# A nanobody against a helical surface

Let's begin with the surface our nanobody covers: a mostly helical patch that mixes charged and hydrophobic side chains. It belongs to a large polyvalent protein associated domain-containing protein from the Colletotrichum gloeosporioides species complex.

Here is the target: MMPYTRLQPRIIYHTAGFHVLNTDGDVKRQSRLAVQDLRHLFPNSSVTVETVWHGDTAHTVIDIQGGFIDSDRYATAFEIMKDLFMGYSISTSTTELPILVE

And here is the starting binder: QVQLQESGGGLVQPGGSLRLSCAASGFNFKYFAMSWVRQAPGEGREWVSDISGGDSSTFYADSVKGRFTIARDNVKNTLYLLMDSLKSDDTAVYYCARMRLAMPRSVSGATHWGQGTQVTVSS

Here is the predicted structure of the unmutated complex.
């Protein structure tokens, strides 16, 4: 059992992005599954997918925007992404709201 | 890591009742659809019932509709199956499964499985 200590205040994000290195057919298929699941998790947000190039390297980027993305739902989103993209490199990006929300 | 552990199975007479439980840990239970799936000896797995992560909407296979009730306790992270009016055809190992949020109500939508609990209905 995790000991109960004073928890950090909940953090709210305005945006959250998941960057999957590679854009092969498996990544494209898993991205469609991810978008479906993330739209269920964030019904009030915009969830989109796009290909972003950094030189010769392509990333598949799944973005969640708006709808006040709390840290609890964000952690769950990351779990979903890790499950769907096992074996791929995933990096994340977020934009925090300046106000702490309980 | 995701862990699912079923309990509550046993031997019961036709017409009897059982309550199955599934203790869940290692994930944020309240956001995920959860299912019961059963497997009779020598047969494939059959989806039985599903409960949504959001509004706790429930769904049932035709073979159990009206007799089984699925429920969840998001505080205790526990999934339940209340089985009434049991028949010999209900004899199976019952599995708890965590489902994709967008693809419940099918064995192929399951991402994680428990080890199962045996239910035997015989006179």
């Amino acid at each position: 059992m995790m000991p109960y200590t004073r928890l950090q205040p909940r953090i709210i994000y305005h945006t959250a992005g998941f960057h999957v290195l590679n854009t092969d057919g498996d990544v494209k298929r898993q991205s469609r599954l991810a978008v479906q699941d993330l739209r269920h998790l964030f019904p009030n947000s915009s969830v989109t997918v796009e290909t972003v190039w950094h030189g010769d390297t392509a990333h598949t980027v799944i973005d969640i925007q708006g709808g006040f993305i709390d840290s609890d739902r964000y952690a769950t989103a990351f779990e979903i992404m890790k499950d769907l993209f096992m074996g791929y490199s995933i990096s994340t990006s977020t934009t925090e709201l300046p106000i702490l929300v309980e | 890591q995701v862990q699912l552990q079923e309990s509550g199975g046993g031997l019961v007479q036709p017409g009897g009742s059982l309550r199955l439980s599934c203790a869940a840990s290692g994930f944020n239970f309240k956001y995920f659809a959860m299912s019961w799936v059963r497997q009779a000896p020598g047969e494939g797995r059959e989806w039985v019932s599903d409960i949504s992560g959001g509004d706790s909407s429930t769904f049932y296979a035709d073979s159990v509709k009206g007799r089984f009730t699925i429920a969840r306790d998001n505080v205790k992270n526990t999934l339940y199956l209340l089985m009434d009016s049991l028949k010999s055809d209900d004899t199976a190992v019952y599995y708890c499964a965590r489902m994709r949020l967008a693809m419940p109500r099918s064995v192929s939508g399951a991402t994680h499985w428990g080890q199962g609990t045996q239910v035997t209905v015989s006179s």

Numbering runs sequentially along each chain, without an antibody scheme. All structures and outcomes are computed rather than measured, so real binding may differ. We compare each candidate with the parent sequence, the best design so far.

## 1. R98S+L101F

In the binder's CDR3, R98 forms salt bridges with target E79 and D83, while L101 rests against target D37, H40, L41 and I80. With R98S+L101F, the binder is predicted to be a far weaker hit than the parent sequence. It cannot be placed reliably; lost charge, added bulk or both could be responsible.

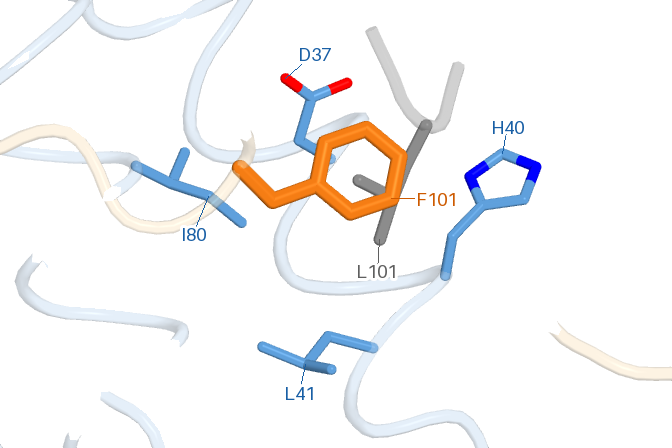
L101F overlaid on the parent's pose, old side chain gray, new orange, and target D37, H40, L41 and I80 blue. Throughout, dashed lines are the polar contacts of just the one model drawn; the description keeps to bonds found in a majority of the models.

## 2. F32W+G54I

Binder F32, in CDR1, touches target T76 and I80; G54, in CDR2, has no consistent partner. If we introduce F32W+G54I, predicted binding improves, and both mutations carry forward. W32 also reaches target E79, although binder A102 loses some packing. I54 makes no lasting contact, so the larger ring is a plausible cause, but the pair isn't separated.

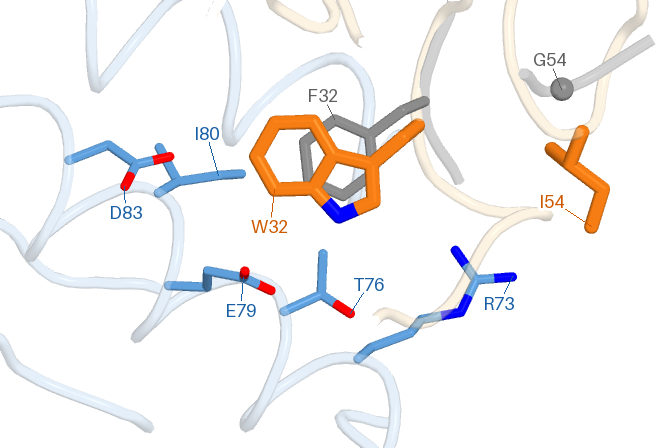
F32W+G54I with target R73, T76, E79, I80 and D83.

## 3. Y31F+R105G

Binder Y31, in CDR1, lies against target L41, D72, R73 and T76; R105, in CDR3, has no regular contact. For Y31F+R105G, the model expects binding to hold, and we keep the parent sequence. Phenylalanine touches the same residues, suggesting that the ring suffices in this setting.

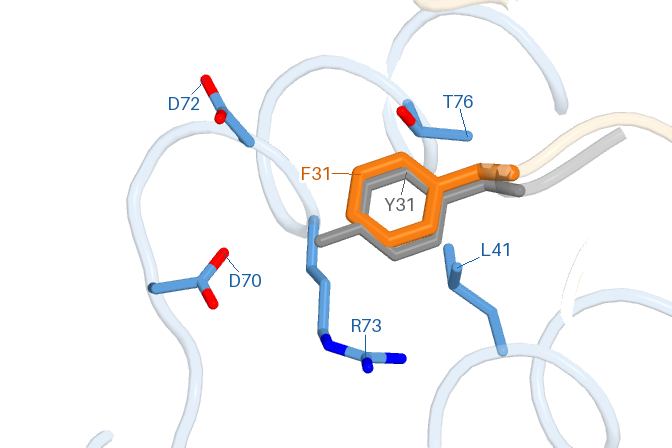
Y31F with target L41, D70, D72, R73 and T76.

## 4. R100K

Binder R100, in CDR3, packs against target L33 and D37, pairs with D37's charge, and hydrogen-bonds to Q36 and the L33 backbone. My read on R100K is a probable large loss in predicted affinity. No dependable bound structure emerges. Lysine keeps the charge, so arginine's branched array of hydrogen-bond donors likely matters.

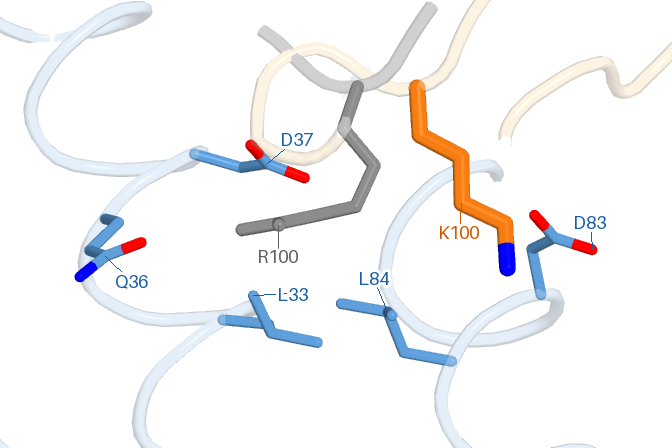
R100K with target L33, Q36, D37, D83 and L84.

## 5. N28T+R98K

Binder N28, in CDR1, only grazes target D72 and T76, while R98 bridges target E79 and D83. N28T+R98K gives a stronger predicted hit and becomes the parent sequence.

K98 keeps the D83 salt bridge, and T28 hydrogen-bonds to E79 through both backbone and side chain. Binder K30 now pairs with target D72, and binder I54 meets target L41. Handing E79 to a new partner may seat CDR1 better, though neither mutation can take sole credit.

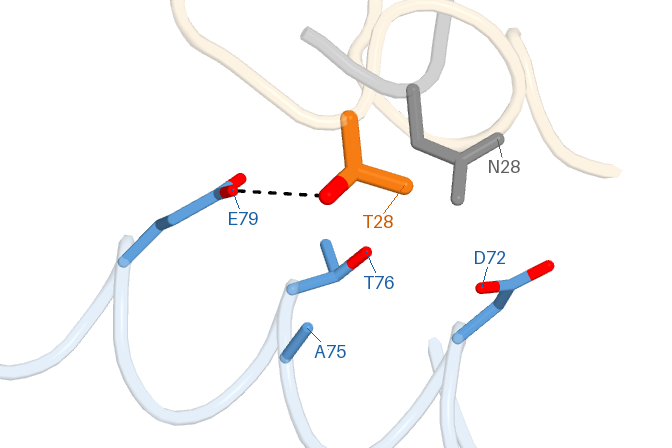
N28T with target D72, A75, T76 and E79.

## 6. A33L

Binder A33, in CDR1, makes no sustained contact with the target. With A33L introduced, binding is expected to improve, so we carry it forward. The leucine makes no sustained contact either, and may act by repositioning the loops. Binder Y31 gains a hydrogen bond to target D70, and binder T28 meets target D72. Binder L101 trades packing against target D37 and I80 for H40.

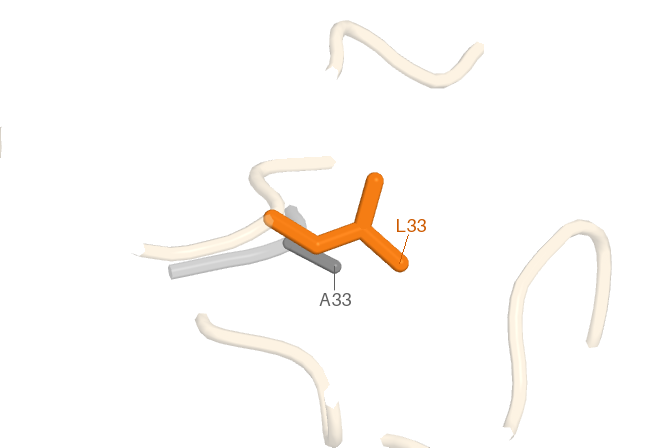
A33L, with no target residue close enough to draw.

## 7. W32Y+I54Y

Binder W32 covers target T76, E79 and I80, and by now hydrogen-bonds to E79; binder I54 touches target L41. For W32Y+I54Y, the model expects binding to fall sharply. Y32 keeps the hydrogen bond but stops packing against E79, while Y54 leaves L41 for target P43 and R73. Either change could loosen the fit.

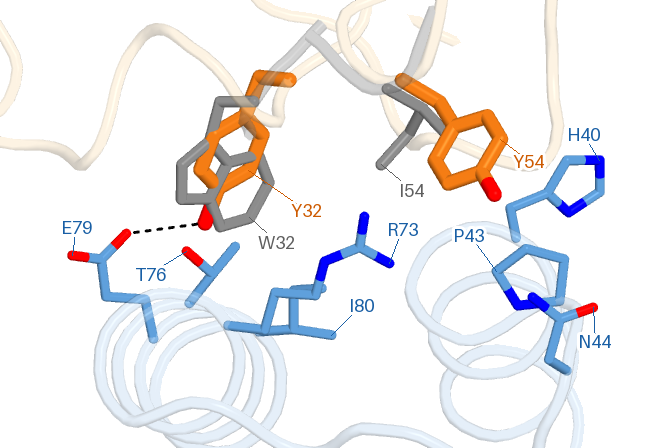
W32Y+I54Y with target P43, R73, T76, E79 and I80.

## 8. L101Y+A102P

Binder L101 touches target H40 and L41, and its neighbor A102 touches target Q36 and D37. Both make backbone hydrogen bonds to D37. I read L101Y+A102P as a likely steep drop in modelled affinity. The binder's placement becomes uncertain. Proline has no backbone amide hydrogen to donate, and tyrosine may crowd the site.

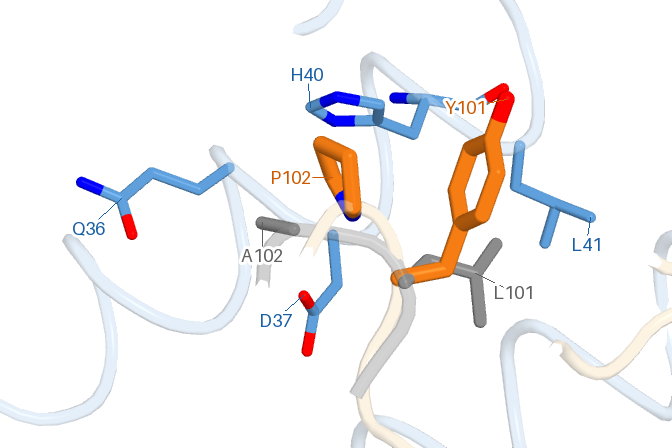
L101Y+A102P overlaid on the parent's pose, with target Q36, D37, H40 and L41.

## 9. K30Y

Binder K30, in CDR1, forms a salt bridge with target D72. The K30Y candidate is predicted to be a much weaker hit. Tyrosine finds no stable partner, and other contacts rearrange, with binder I54 leaving target L41. The charge pair probably helps anchor CDR1.

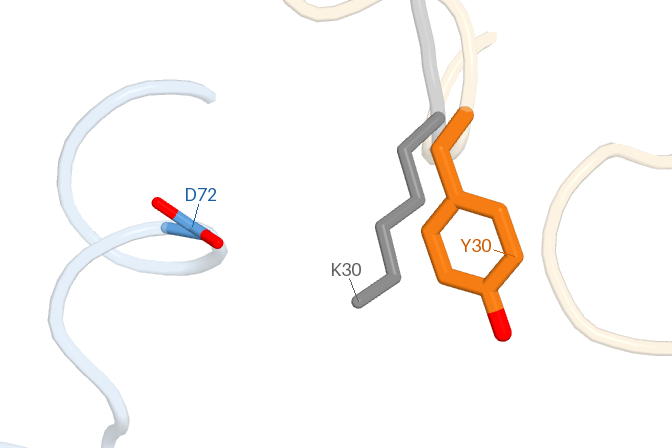
K30Y with target D72.

## 10. K98R+R100N

Binder K98 pairs with target D83, and R100 holds target L33, Q36 and D37. If K98R+R100N goes in, predicted binding weakens greatly, leaving no trustworthy pose. Earlier parents accommodate arginine at 98, so I suspect the short, neutral asparagine, though it isn't tested alone.

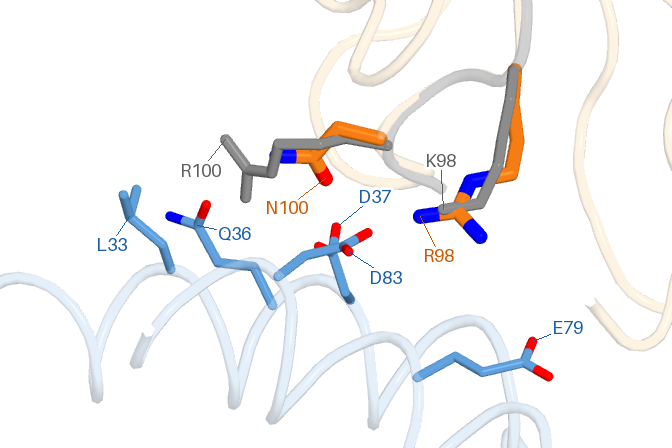
K98R+R100N overlaid on the parent's pose, with target L33, Q36, D37, E79 and D83.

## 11. T28H+A102D

Binder T28 touches target D72 and hydrogen-bonds to E79; binder A102 sits against target Q36 and D37. For T28H+A102D, the model expects a steep fall in binding and offers no reliable contacts. Aspartate could repel D37, while histidine may not fit threonine's place beside E79.

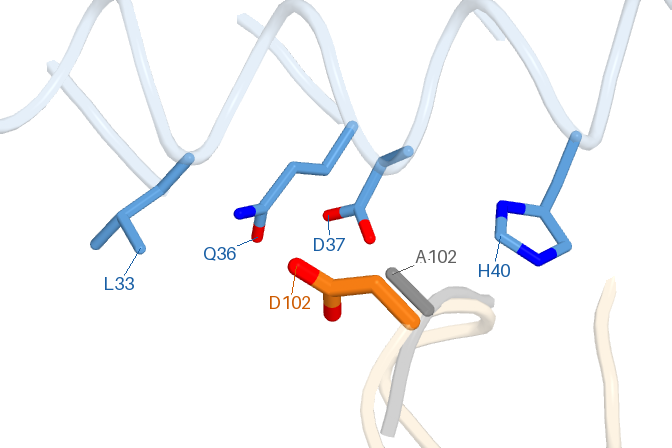
A102D overlaid on the parent's pose, with target L33, Q36, D37 and H40.

## 12. F27Y

Binder F27, in CDR1, just brushes target E79. My read on F27Y is probably no real difference in predicted affinity, so the parent sequence stays. Tyrosine is equally peripheral, and its hydroxyl apparently adds little.

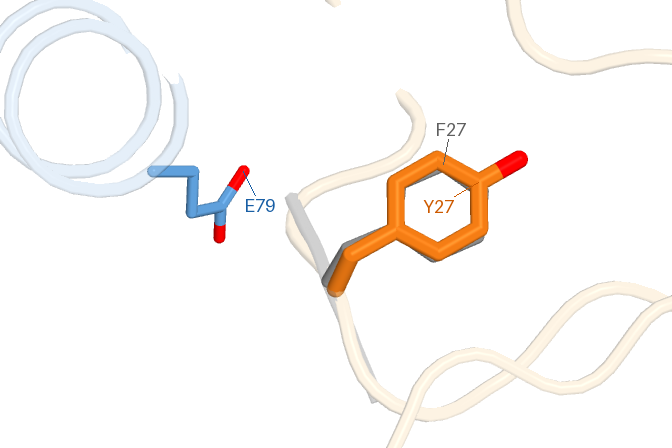
F27Y with target E79.

## 13. K30F+Y31D

Binder K30 pairs with target D72, while Y31 lies across target L41, D72, R73 and T76 and hydrogen-bonds to D70. K30F+Y31D comes out as a far weaker predicted hit, with no settled placement. Removing a positive charge and swapping a ring for an acid plausibly suits this acidic corner poorly.

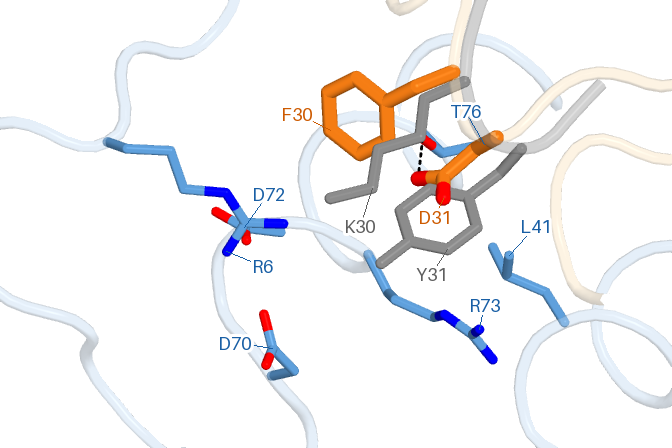
K30F+Y31D with target L41, D70, D72, R73 and T76.

## 14. W32M+R100K

Binder W32 covers target T76, E79 and I80, and R100 engages target L33, Q36 and D37. If we make W32M+R100K, binding is expected to weaken severely. Methionine merely skims T76. Lysine keeps the D37 salt bridge but loses L33 and Q36, which supports the idea that charge alone is insufficient.

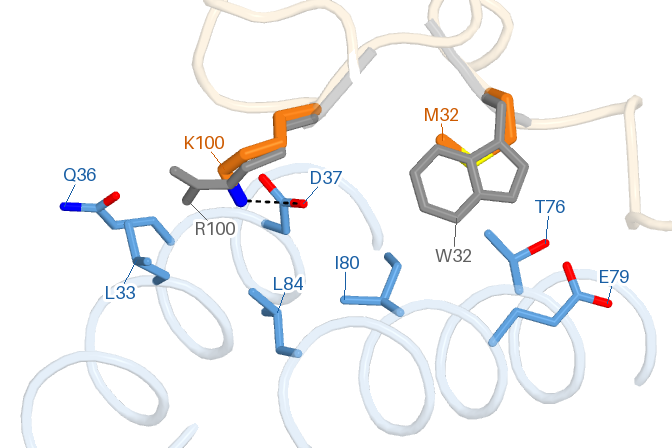
W32M+R100K with target L33, Q36, D37, T76, E79 and I80.

## 15. Y31F

We return to binder Y31, with its ring against target L41, D72, R73 and T76 and its hydrogen bond to D70. For Y31F alone, the model expects binding to fall. The packing survives, but the hydrogen bond goes. Candidate 3's parent lacks that bond, which may explain why the swap, alongside R105G, is tolerated there.

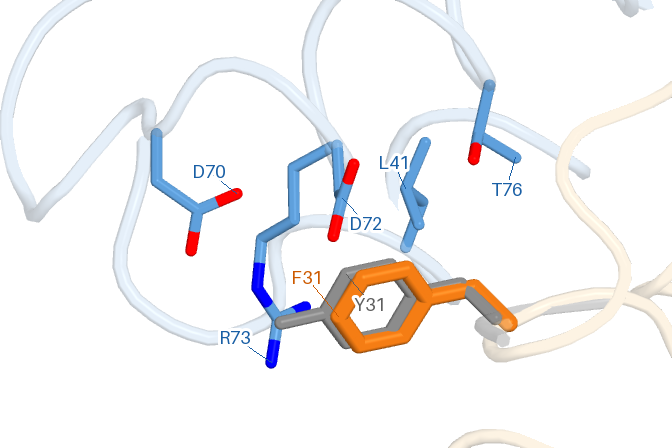
Y31F with target L41, D70, D72, R73 and T76.

## 16. Y31D+L101Y

Binder Y31 starts with those same contacts, and L101 touches target H40 and L41. I read Y31D+L101Y as a probable major loss of computed affinity. The binder shifts, its Y101 misses target L41, and its T28 loses target E79. D31 does gain a salt bridge to target R73, apparently too little to offset the lost packing and hydrogen bonds.

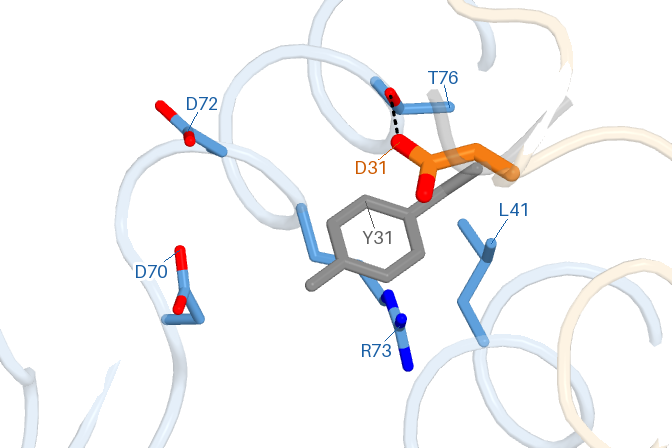
Y31D with target L41, D70, D72, R73 and T76.

## 17. W32I+R100H

Again we have binder W32 on target T76, E79 and I80, and binder R100 on target L33, Q36 and D37. With W32I+R100H, the predicted hit is much weaker, and its position is unresolved. Both replacements are smaller and may fail to span their sites; histidine is also mostly uncharged.

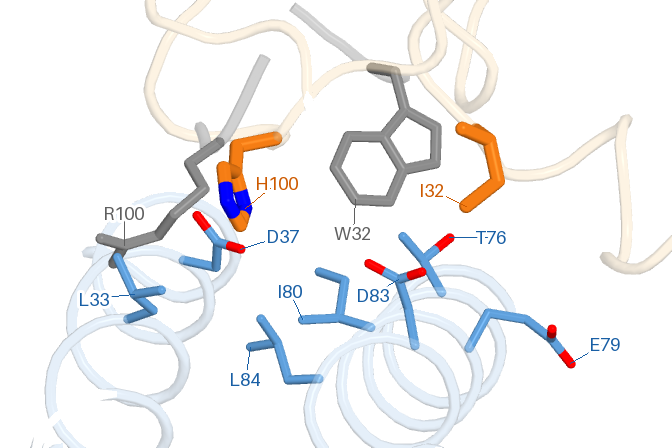
W32I+R100H with target L33, D37, T76, E79 and I80.

## 18. R100N+L101I

Binder R100 and L101 both engage target D37, with L101 also against target H40 and L41. Introduce R100N+L101I, and modelled binding weakens drastically. There is no credible complex to inspect. Losing arginine is my suspicion, although isoleucine's branch near the backbone could also disturb the loop.

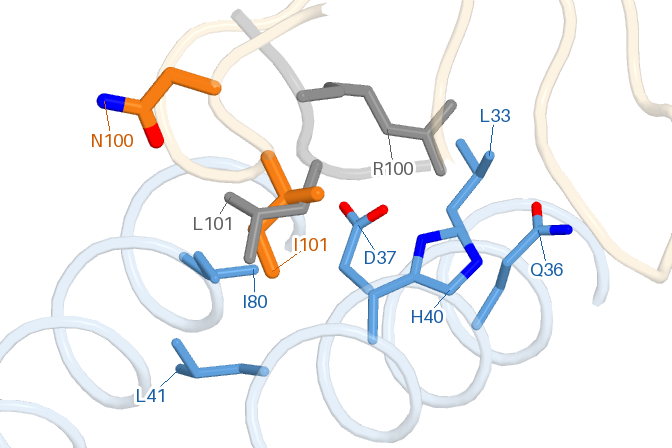
R100N+L101I with target L33, Q36, D37, H40, L41 and I80.

## 19. W32F+G109S

Binder W32 contacts target T76, E79 and I80; G109, in CDR3, has no persistent partner. For W32F+G109S, the model expects binding to fall a long way and cannot place the binder confidently. Phenylalanine cannot supply tryptophan's hydrogen bond to E79. Yet the starting design docks with F32, so contacts don't fully explain this, and serine may alter CDR3.

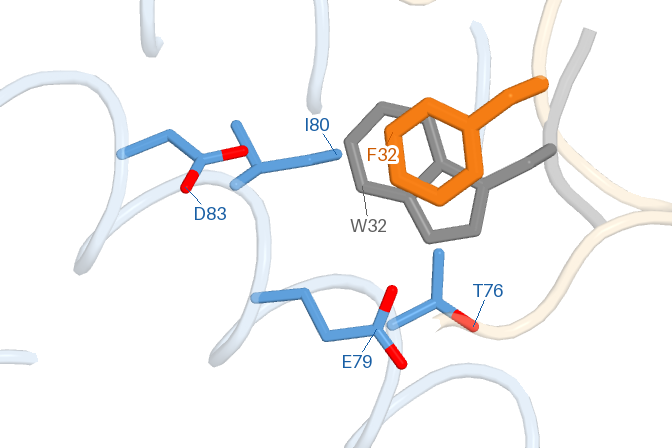
W32F with target T76, E79, I80 and D83.

## What this target wants

The best design is candidate 6, carrying N28T+F32W+A33L+G54I+R98K. It has a confidently modelled interface and is predicted to bind far better than the start.

Here is its sequence: QVQLQESGGGLVQPGGSLRLSCAASGFTFKYWLMSWVRQAPGEGREWVSDISGIDSSTFYADSVKGRFTIARDNVKNTLYLLMDSLKSDDTAVYYCAKMRLAMPRSVSGATHWGQGTQVTVSS

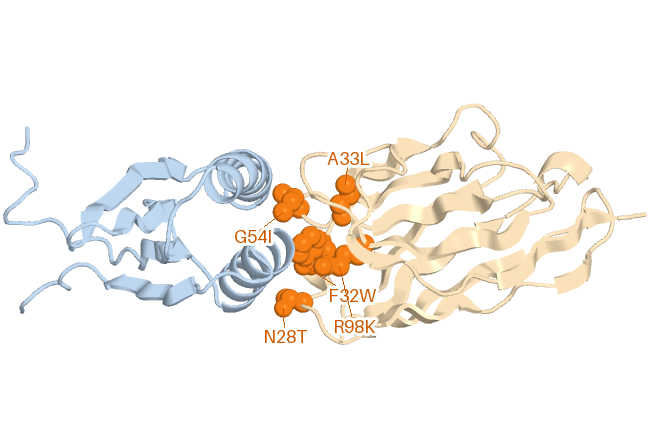
The final complex, target pale blue and binder pale orange, with side chains that differ from the start as orange spheres.

In the binder's CDR1, the predictions favor threonine at 28 for target E79 and lysine at 30 for target D72. They favor rings that both pack and donate hydrogen bonds: tyrosine at 31 reaching target D70, and tryptophan at 32 across target T76, E79 and I80. Leucine at binder position 33 seems to help indirectly.

In CDR3, they favor arginine at 100 for target L33, Q36 and D37, followed by leucine and alanine, whose backbones also engage D37. Binder K98 meets target D83 and binder I54 meets target L41, though these, like T28 and W32, arrive only in paired mutations.

The predictions argue against replacing binder R100, even with lysine, or giving up K30's charge. With less certainty, since the mutations come in pairs, they also disfavor a smaller side chain at 32, an aromatic ring at 101, proline at 102, and an acid at 31 or 102.